Side-chain swaps in a nanobody directed at an ArsR family regulator

The target is an ArsR family transcriptional regulator from the Terrabacteria group.

Target sequence: MLVAMTSQIDQVESLEERLEQPEPSDMRADVVFAALSDPLRITIVQRLMSEGDDAFRSCTWVGIDRPKSTLTHHFRVLREAGIIEQRRYGTERRSRVRVDDLAARFPGLLDMVLAAPLD

Starting nanobody, numbered sequentially along the chain: EVKLVESGGGLVQPGGSLRLSCAASGFTFKFYVMGWYRQTPGKQRDLVADILLSGNTNYGDSVKGRFTISRDNTKNTVYLQMNSLKPEDTAVYYCAAHNYLKPDKPYWGQGTQVTVSS

Folding the sequences together gives this model.
Amino acid sequence: MLVAMTSQIDQVESLEERLEQPEPSDMRADVVFAALSDPLRITIVQRLMSEGDDAFRSCTWVGIDRPKSTLTHHFRVLREAGIIEQRRYGTERRSRVRVDDLAARFPGLLDMVLAAPLD
Amino acid sequence: EVKLVESGGGLVQPGGSLRLSCAASGFTFKFYVMGWYRQTPGKQRDLVADILLSGNTNYGDSVKGRFTISRDNTKNTVYLQMNSLKPEDTAVYYCAAHNYLKPDKPYWGQGTQVTVSS
């Protein structure tokens, strides 16, 4: 039993279900760069960070005018690259940027993404 | 409520040192670019130094090599170590915080006076 890989606080109450994502040491630069090569995914990251907090946000809150299946794909690409984390909250998924992991693994990357010119 | 509270200013002789601190609350500190600006009467605020989310720093030309900005995300505090102070460094020093995505809406502290004179 690999208890050392879990949170230091054990709770019997249910937690928000986290979707699968790479560990920080398994994040690959080529996958991360590919995930960020699409302007819509850059916009998603910027909007998730726009309030300057660590809240999990729904796809609806992000507010991109695209079909749900298209947005689900883009969020999945970001999650599988390790750029965002997602959790289920009832029938919806909510996301946030993995700021600490990105800063440790790819110093300066998030500053570049957030400073990128947008309309 | 966002608050930025500067401390550490005062009167110092030329060649002396001061360390400014800015304690932040009301926002998620580690997601903000933090900076120090200074202003003399009748002039615009000038960037002294800033420190990015990554910890990378930028300095105004007149302070390079003499001033060091740093941040402690666990204490929500940004610092400015000022060495080799000159009379030209006399100003009110302001702490600022800004979100990359809202560059026109920084948060400001109320400032701390630094006076360098014989």

Every structure and binding outcome described here is computed rather than measured.

(1) The first candidate has aspartate in place of Leu52 and lysine in place of Ser54, both in the binder's CDR2, and the predicted effect is strongly negative. In the starting design, Leu52 rests against target Asp111 and Ser54 hydrogen-bonds to it. The candidate has no reliable pose, plausibly because it sets one carboxylate beside another and removes a useful hydroxyl. The starting design remains the incumbent, the best so far.

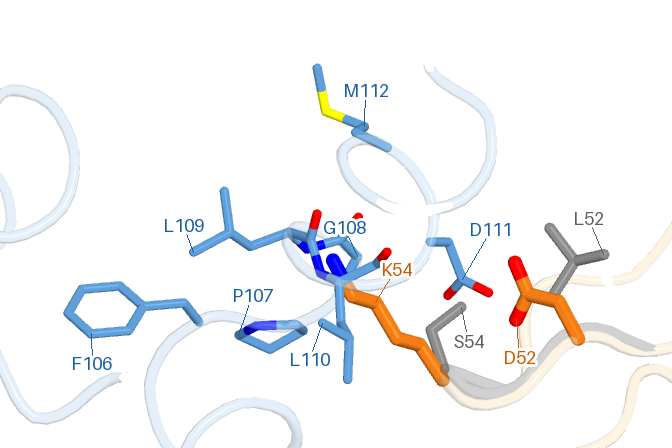
Aspartate in place of Leu52 and lysine in place of Ser54 are overlaid on the incumbent's pose near target Asp111, with old side chains gray, new ones orange and target residues blue. In every panel, a dashed line is a polar contact in that particular model; the text goes by what most predictions agree on, which may be fewer bonds.

(2) With glycine in place of Asn99 in CDR3, the modelled interface deteriorates sharply. Asn99 hydrogen-bonds to the backbone of target Ser50. Glycine has no side chain to do so and may loosen the loop, which could explain why no dependable pose emerges.

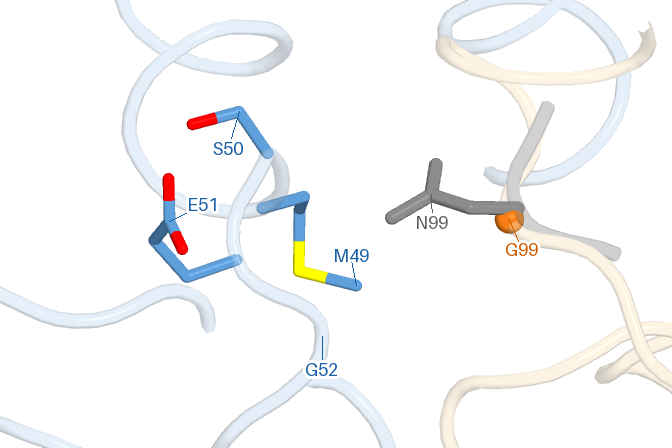
Glycine in place of Asn99 is shown beside target Met49 to Gly52.

(3) Threonine in place of Tyr32 in CDR1, with leucine in place of Tyr100 in CDR3, is predicted to be very damaging. Tyr32 only grazes target Glu51 and Gly52, whereas Tyr100 hydrogen-bonds to target Asp111 and lies against it, Leu114 and Ala115. The candidate cannot be placed confidently, and the loss of Tyr100 seems the likelier cause.

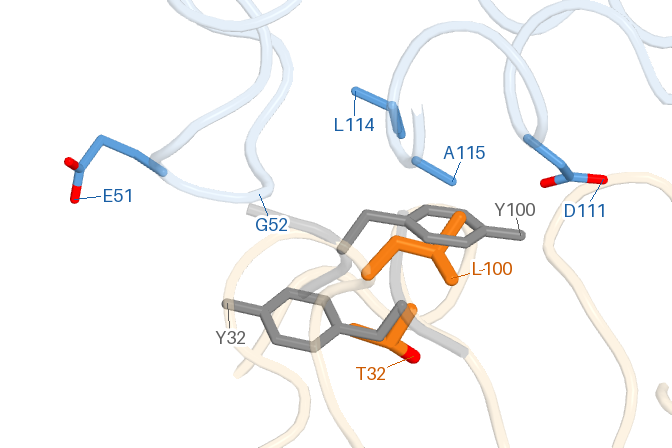
Threonine in place of Tyr32 and leucine in place of Tyr100 appear with target Glu51, Gly52, Asp111 and Leu114.

(4) Serine in place of Leu101 and threonine in place of Lys102, both in CDR3, are favored by the calculation. Leu101 touches target Gln46, Met49 and Ser50; the smaller serine keeps only Ser50 but adds a hydrogen bond to its backbone. Thr102 gives up the lysine's salt bridge to target Glu51 and finds no lasting partner. The new bond may outweigh these losses, although the swaps are not separated here. This candidate becomes the incumbent.

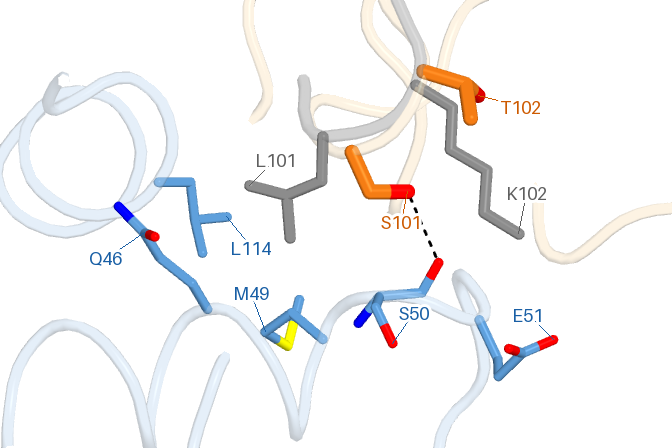
Serine in place of Leu101 and threonine in place of Lys102 appear with target Gln46, Ser50 and Glu51.

(5) For histidine in place of Phe31 in CDR1 and lysine in place of Leu53 in CDR2, the predicted effect is strongly negative. Phe31 nestles among target Met49, Gly52, Asp53, Asp54 and Val99, while the Leu53 backbone bonds to target Asp111. No trustworthy pose remains, and either swap could be responsible.

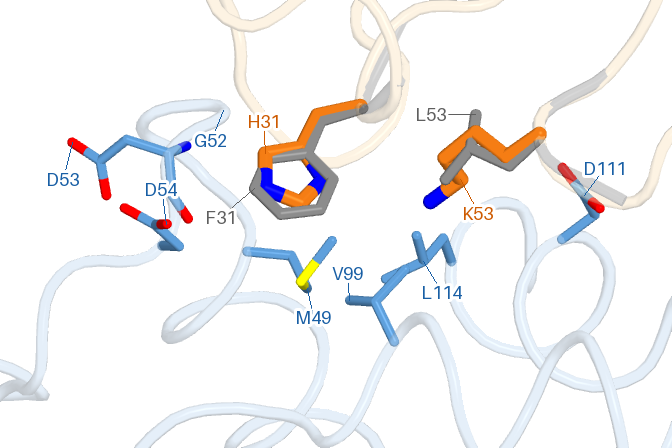
Histidine in place of Phe31 and lysine in place of Leu53 are overlaid on the incumbent's pose near target Met49, Val99 and Asp111.

(6) Aspartate in place of Thr28 and arginine in place of Phe31, both in CDR1, are predicted to be tolerated, with no clear gain. Arg31 hydrogen-bonds to the backbone of target Leu48, Glu51 and Asp53. Asp28 makes a main-chain bond with target Gly52 but sits near the like charge of Asp54. Binder Lys30 meets target Val99 and loses its salt bridge to Asp100, while binder Asn99 shifts its bond from target Ser50 to Met49. Gains and losses appear to cancel, and the incumbent stays.

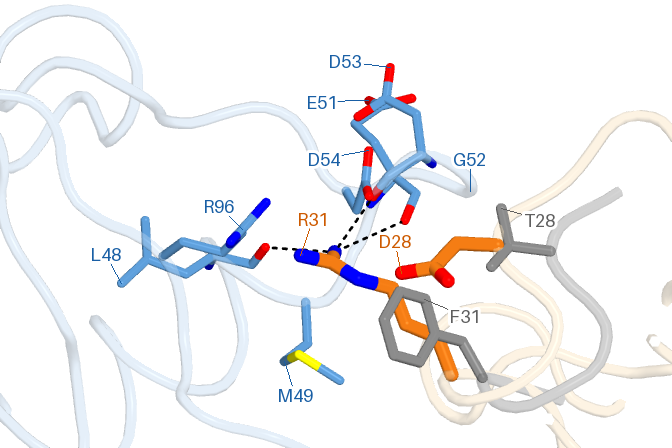
Aspartate in place of Thr28 and arginine in place of Phe31 appear with target Leu48 and Glu51 to Asp54.

(7) Arginine in place of Phe31, taken alone, is disfavored by the calculation. It bonds to the backbone of target Leu48 and Asp53 and forms a salt bridge with Asp54, while binder Thr28 gains bonds to target Gly52 and Asp54. However, the ring's contact with target Val99 disappears, as does the bond from binder Asn99 to target Ser50. These losses may outweigh the gains, though the contacts do not settle the matter.

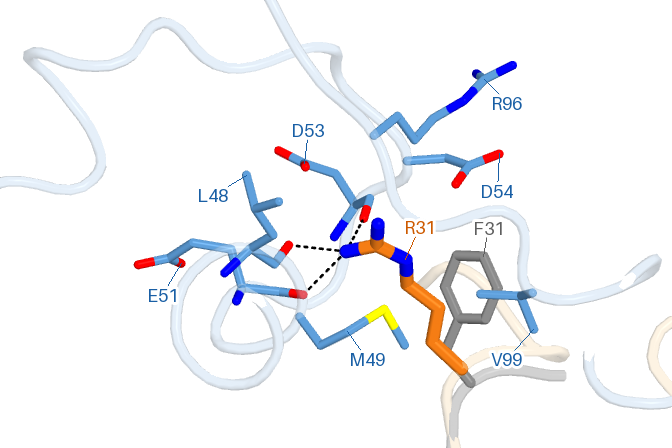
Arginine in place of Phe31 is shown with target Leu48, Asp53, Asp54 and Val99.

(8) With phenylalanine in place of Tyr32 and leucine in place of Asn99, the modelled interface improves. Phe32 touches target Gly52 more lightly than the tyrosine does, and Leu99 exchanges the bond to target Ser50 for packing against Glu51 and Gly52. Given the glycine result, position 99 seems to need a side chain that reaches this loop, though not necessarily a polar one. Both swaps pass into the incumbent, with their separate contributions unknown.

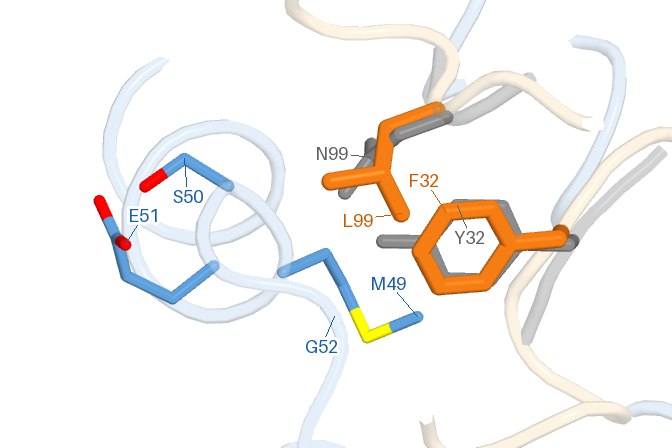
Phenylalanine in place of Tyr32 and leucine in place of Asn99 appear beside target Met49 to Gly52.

(9) Phenylalanine in place of Leu53 and asparagine in place of Tyr100 are heavily disfavored. Both original residues hydrogen-bond to target Asp111, and the candidate has no convincing pose. Asparagine is probably too short to cover target Leu114 and Ala115 as tyrosine does, though the bulkier Phe53 may also interfere.

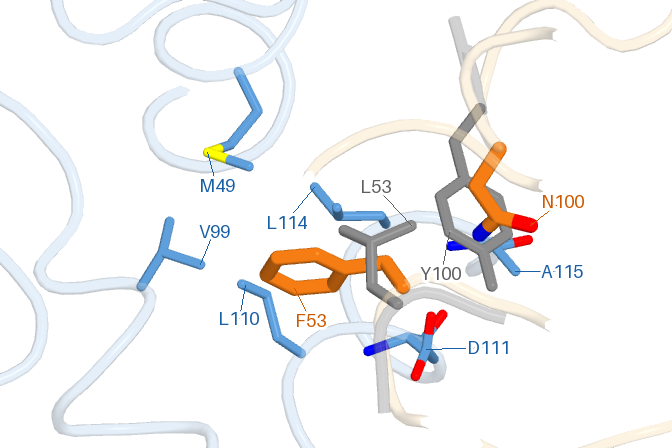
Phenylalanine in place of Leu53 and asparagine in place of Tyr100 are overlaid on the incumbent's pose near target Leu110, Asp111 and Leu114.

(10) Tyrosine in place of Phe31 is predicted to be severely damaging. Adding just a hydroxyl leaves the binder without a reliable placement. The site bounded by target Met49, Val99 and the Gly52 to Asp54 loop may not accommodate a polar tip on a rigid ring.

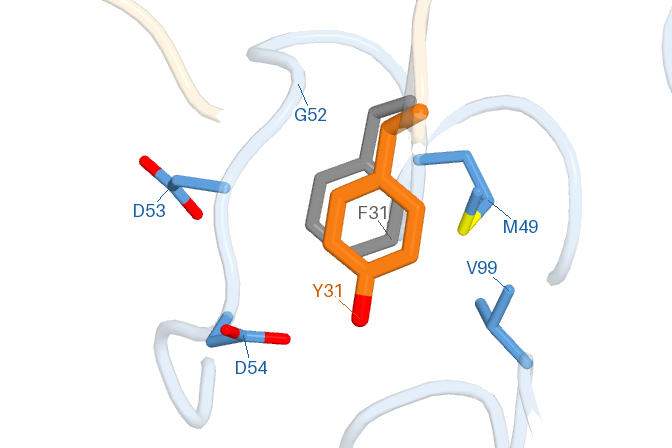
Tyrosine in place of Phe31 is overlaid on the incumbent's pose among target Met49, Asp54 and Val99.

(11) Restoring leucine in place of Ser101 has a strongly negative predicted effect. Leucine touches target Gln46, Ser50 and Leu114 but loses the serine's bond to the Ser50 backbone. Binder Leu53 and Tyr100 also lose their bonds to target Asp111, suggesting that the added bulk displaces neighboring parts of the interface. This isolates the value of Ser101 in the incumbent.

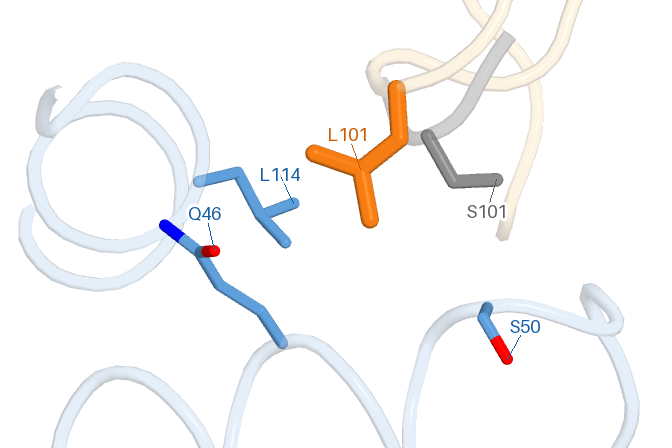
Leucine in place of Ser101 is shown with target Gln46, Ser50 and Leu114.

(12) With alanine in place of Lys30 in CDR1 and tyrosine in place of Leu52, the modelled interface deteriorates greatly. Alanine cannot keep the lysine's salt bridge to target Asp100, and tyrosine may crowd target Asp111, where the leucine rests. No dependable pose is found, and the two effects cannot be separated.

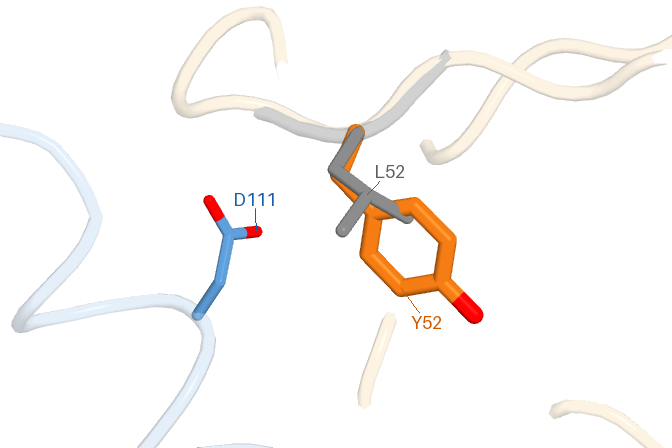
Tyrosine in place of Leu52 is overlaid on the incumbent's pose beside target Asp111.

(13) Leucine in place of Tyr100, now alone, is strongly disfavored by the calculation. The binder again cannot be positioned with confidence, so hydrophobic character seems insufficient here. Tyrosine probably suits this target helix by offering both a hydroxyl for Asp111 and a broad ring for Leu114 and Ala115.

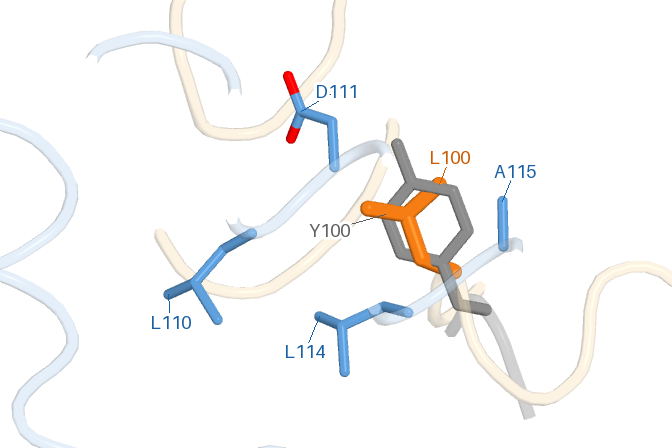
Leucine in place of Tyr100 is shown with target Asp111, Leu114 and Ala115.

(14) Alanine in place of Lys30 together with tyrosine in place of Phe31 is predicted to be very damaging. Removing the salt bridge to target Asp100 does not rescue Tyr31, and no credible pose results. Because the tyrosine is so costly alone, this candidate says little about Lys30.

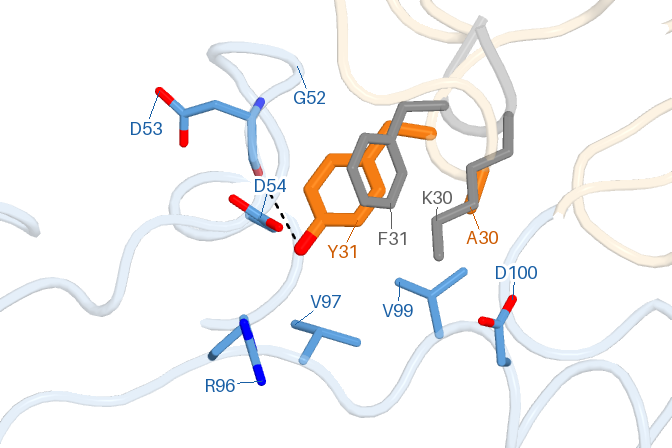
Alanine in place of Lys30 and tyrosine in place of Phe31 appear with target Asp54, Val99 and Asp100.

(15) Arginine in place of Phe31, on an incumbent that now carries Phe32 and Leu99, is predicted to be advantageous. Like the ring, it lies against target Met49 and Asp53, but it adds hydrogen bonds to the backbone of Leu48, Glu51 and Asp53 and a salt bridge to Asp54. Binder Thr28 again gains bonds to target Gly52 and Asp54. A flexible, positively charged donor suits this acidic loop. The contrast with candidate 7 may arise because Leu99, unlike asparagine, has no side-chain hydrogen bond to forfeit. This candidate becomes the incumbent.

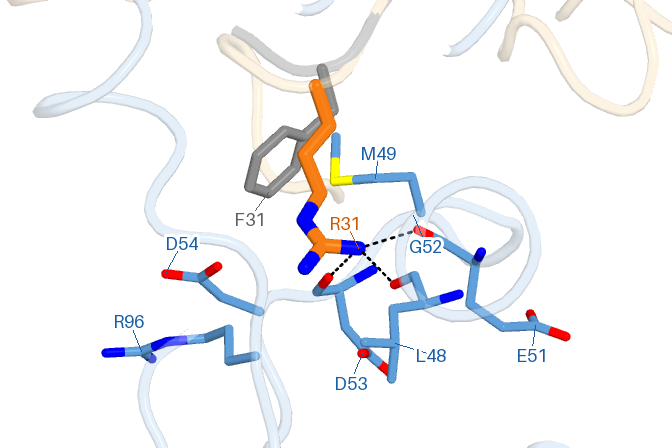
Arginine in place of Phe31 is shown with target Leu48, Met49 and Glu51 to Asp54.

(16) For valine in place of Thr28 and threonine in place of Ser101, the predicted effect is strongly negative. Val28 keeps the main-chain bond with target Gly52 but, lacking a hydroxyl, loses the side-chain bonds to the Gly52 and Asp54 backbone. Thr101 touches target Gln46 and Ser50 without the serine's hydrogen bond, perhaps because its methyl group misorients the hydroxyl. Either loss could matter.

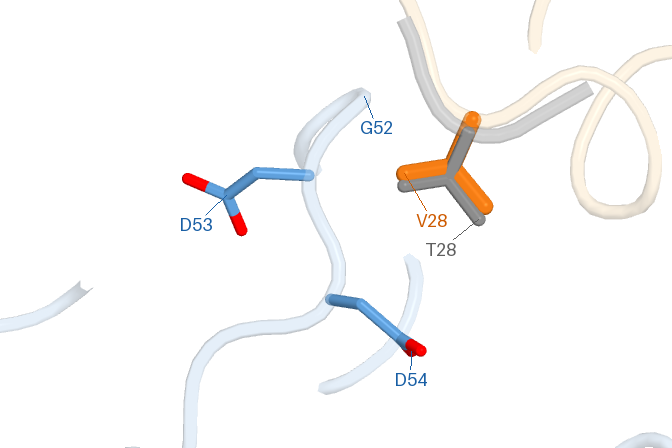
Valine in place of Thr28 is shown beside target Gly52, Asp53 and Asp54.

(17) The calculation heavily disfavors methionine in place of Leu53 combined with valine in place of Ser101. Met53 still touches target Leu110, but its backbone no longer bonds to Asp111, and Val101 meets target Gln46 and Ser50 without hydrogen bonding. The disturbance seems to spread to CDR1, where Thr28 and Arg31 lose bonds to target Asp54 and Glu51, respectively, and Lys30 leaves target Val99.

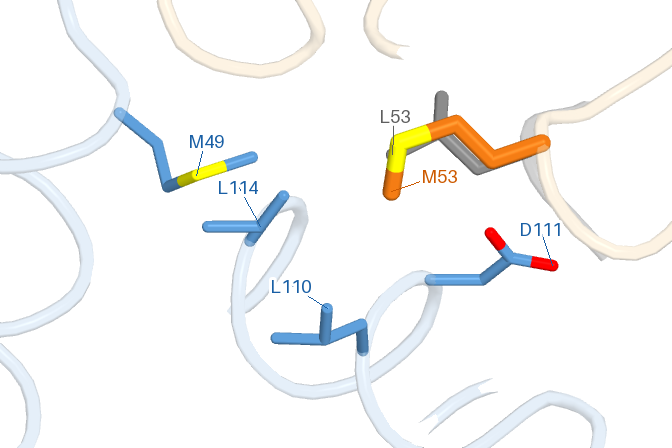
Methionine in place of Leu53 is shown with target Leu110, Asp111 and Leu114.

(18) With serine in place of Phe27 in CDR1, the modelled interface deteriorates sharply. Phe27 only brushes target Gly52, whereas serine hydrogen-bonds to its backbone. Yet binder Thr28 loses its packing against target Asp53 and its bond to Asp54, and binder Lys30 its packing against target Asp100. The ring may therefore serve mainly to hold CDR1 in shape.

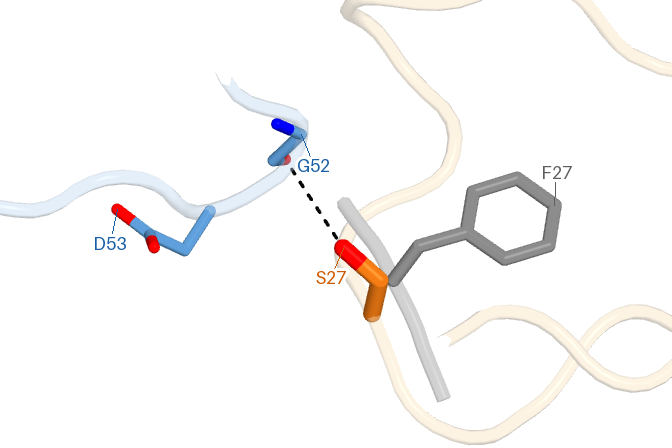
Serine in place of Phe27 is shown beside target Gly52 and Asp53.

The best design overall is candidate 15, which differs from the start by Arg31, Phe32, Leu99, Ser101 and Thr102. It is predicted to be far better than the starting nanobody, and its interface is modelled with confidence.

Final sequence: EVKLVESGGGLVQPGGSLRLSCAASGFTFKRFVMGWYRQTPGKQRDLVADILLSGNTNYGDSVKGRFTISRDNTKNTVYLQMNSLKPEDTAVYYCAAHLYSTPDKPYWGQGTQVTVSS

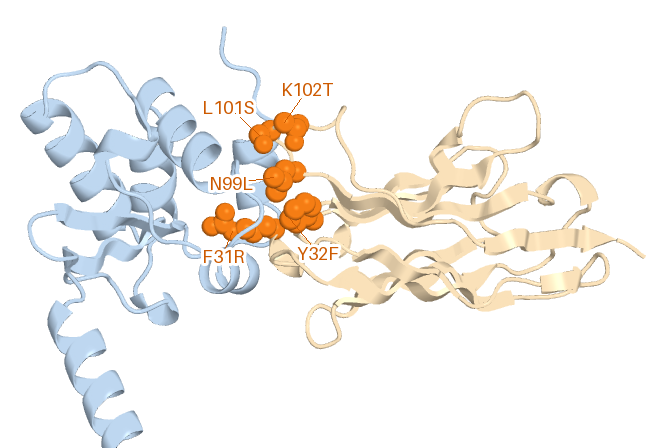
The final complex shows the target in pale blue and the binder in pale orange, with side chains that differ from the start as orange spheres.

The predictions favor a binder that engages both the target's acidic Ser50 to Asp54 loop and its helix around Asp111. At the loop, they favor hydrogen-bond donors that reach the backbone: binder Thr28, a small serine at 101, and Arg31, whose advantage appears only alongside Phe32 and Leu99. At the helix, they favor the ring and hydroxyl of binder Tyr100, supported by packing from Leu52 and Leu53 and hydrogen bonds from Ser54. Binder Lys30 supplies a positive charge for target Asp100, although it, Thr28 and the CDR2 residues are changed only in pairs.

The calculations disfavor tyrosine at binder position 31, glycine at 99, leucine at 100 and the larger side chains tried at 101. They also caution against serine in place of Phe27, since a residue that scarcely meets the target may support those that do.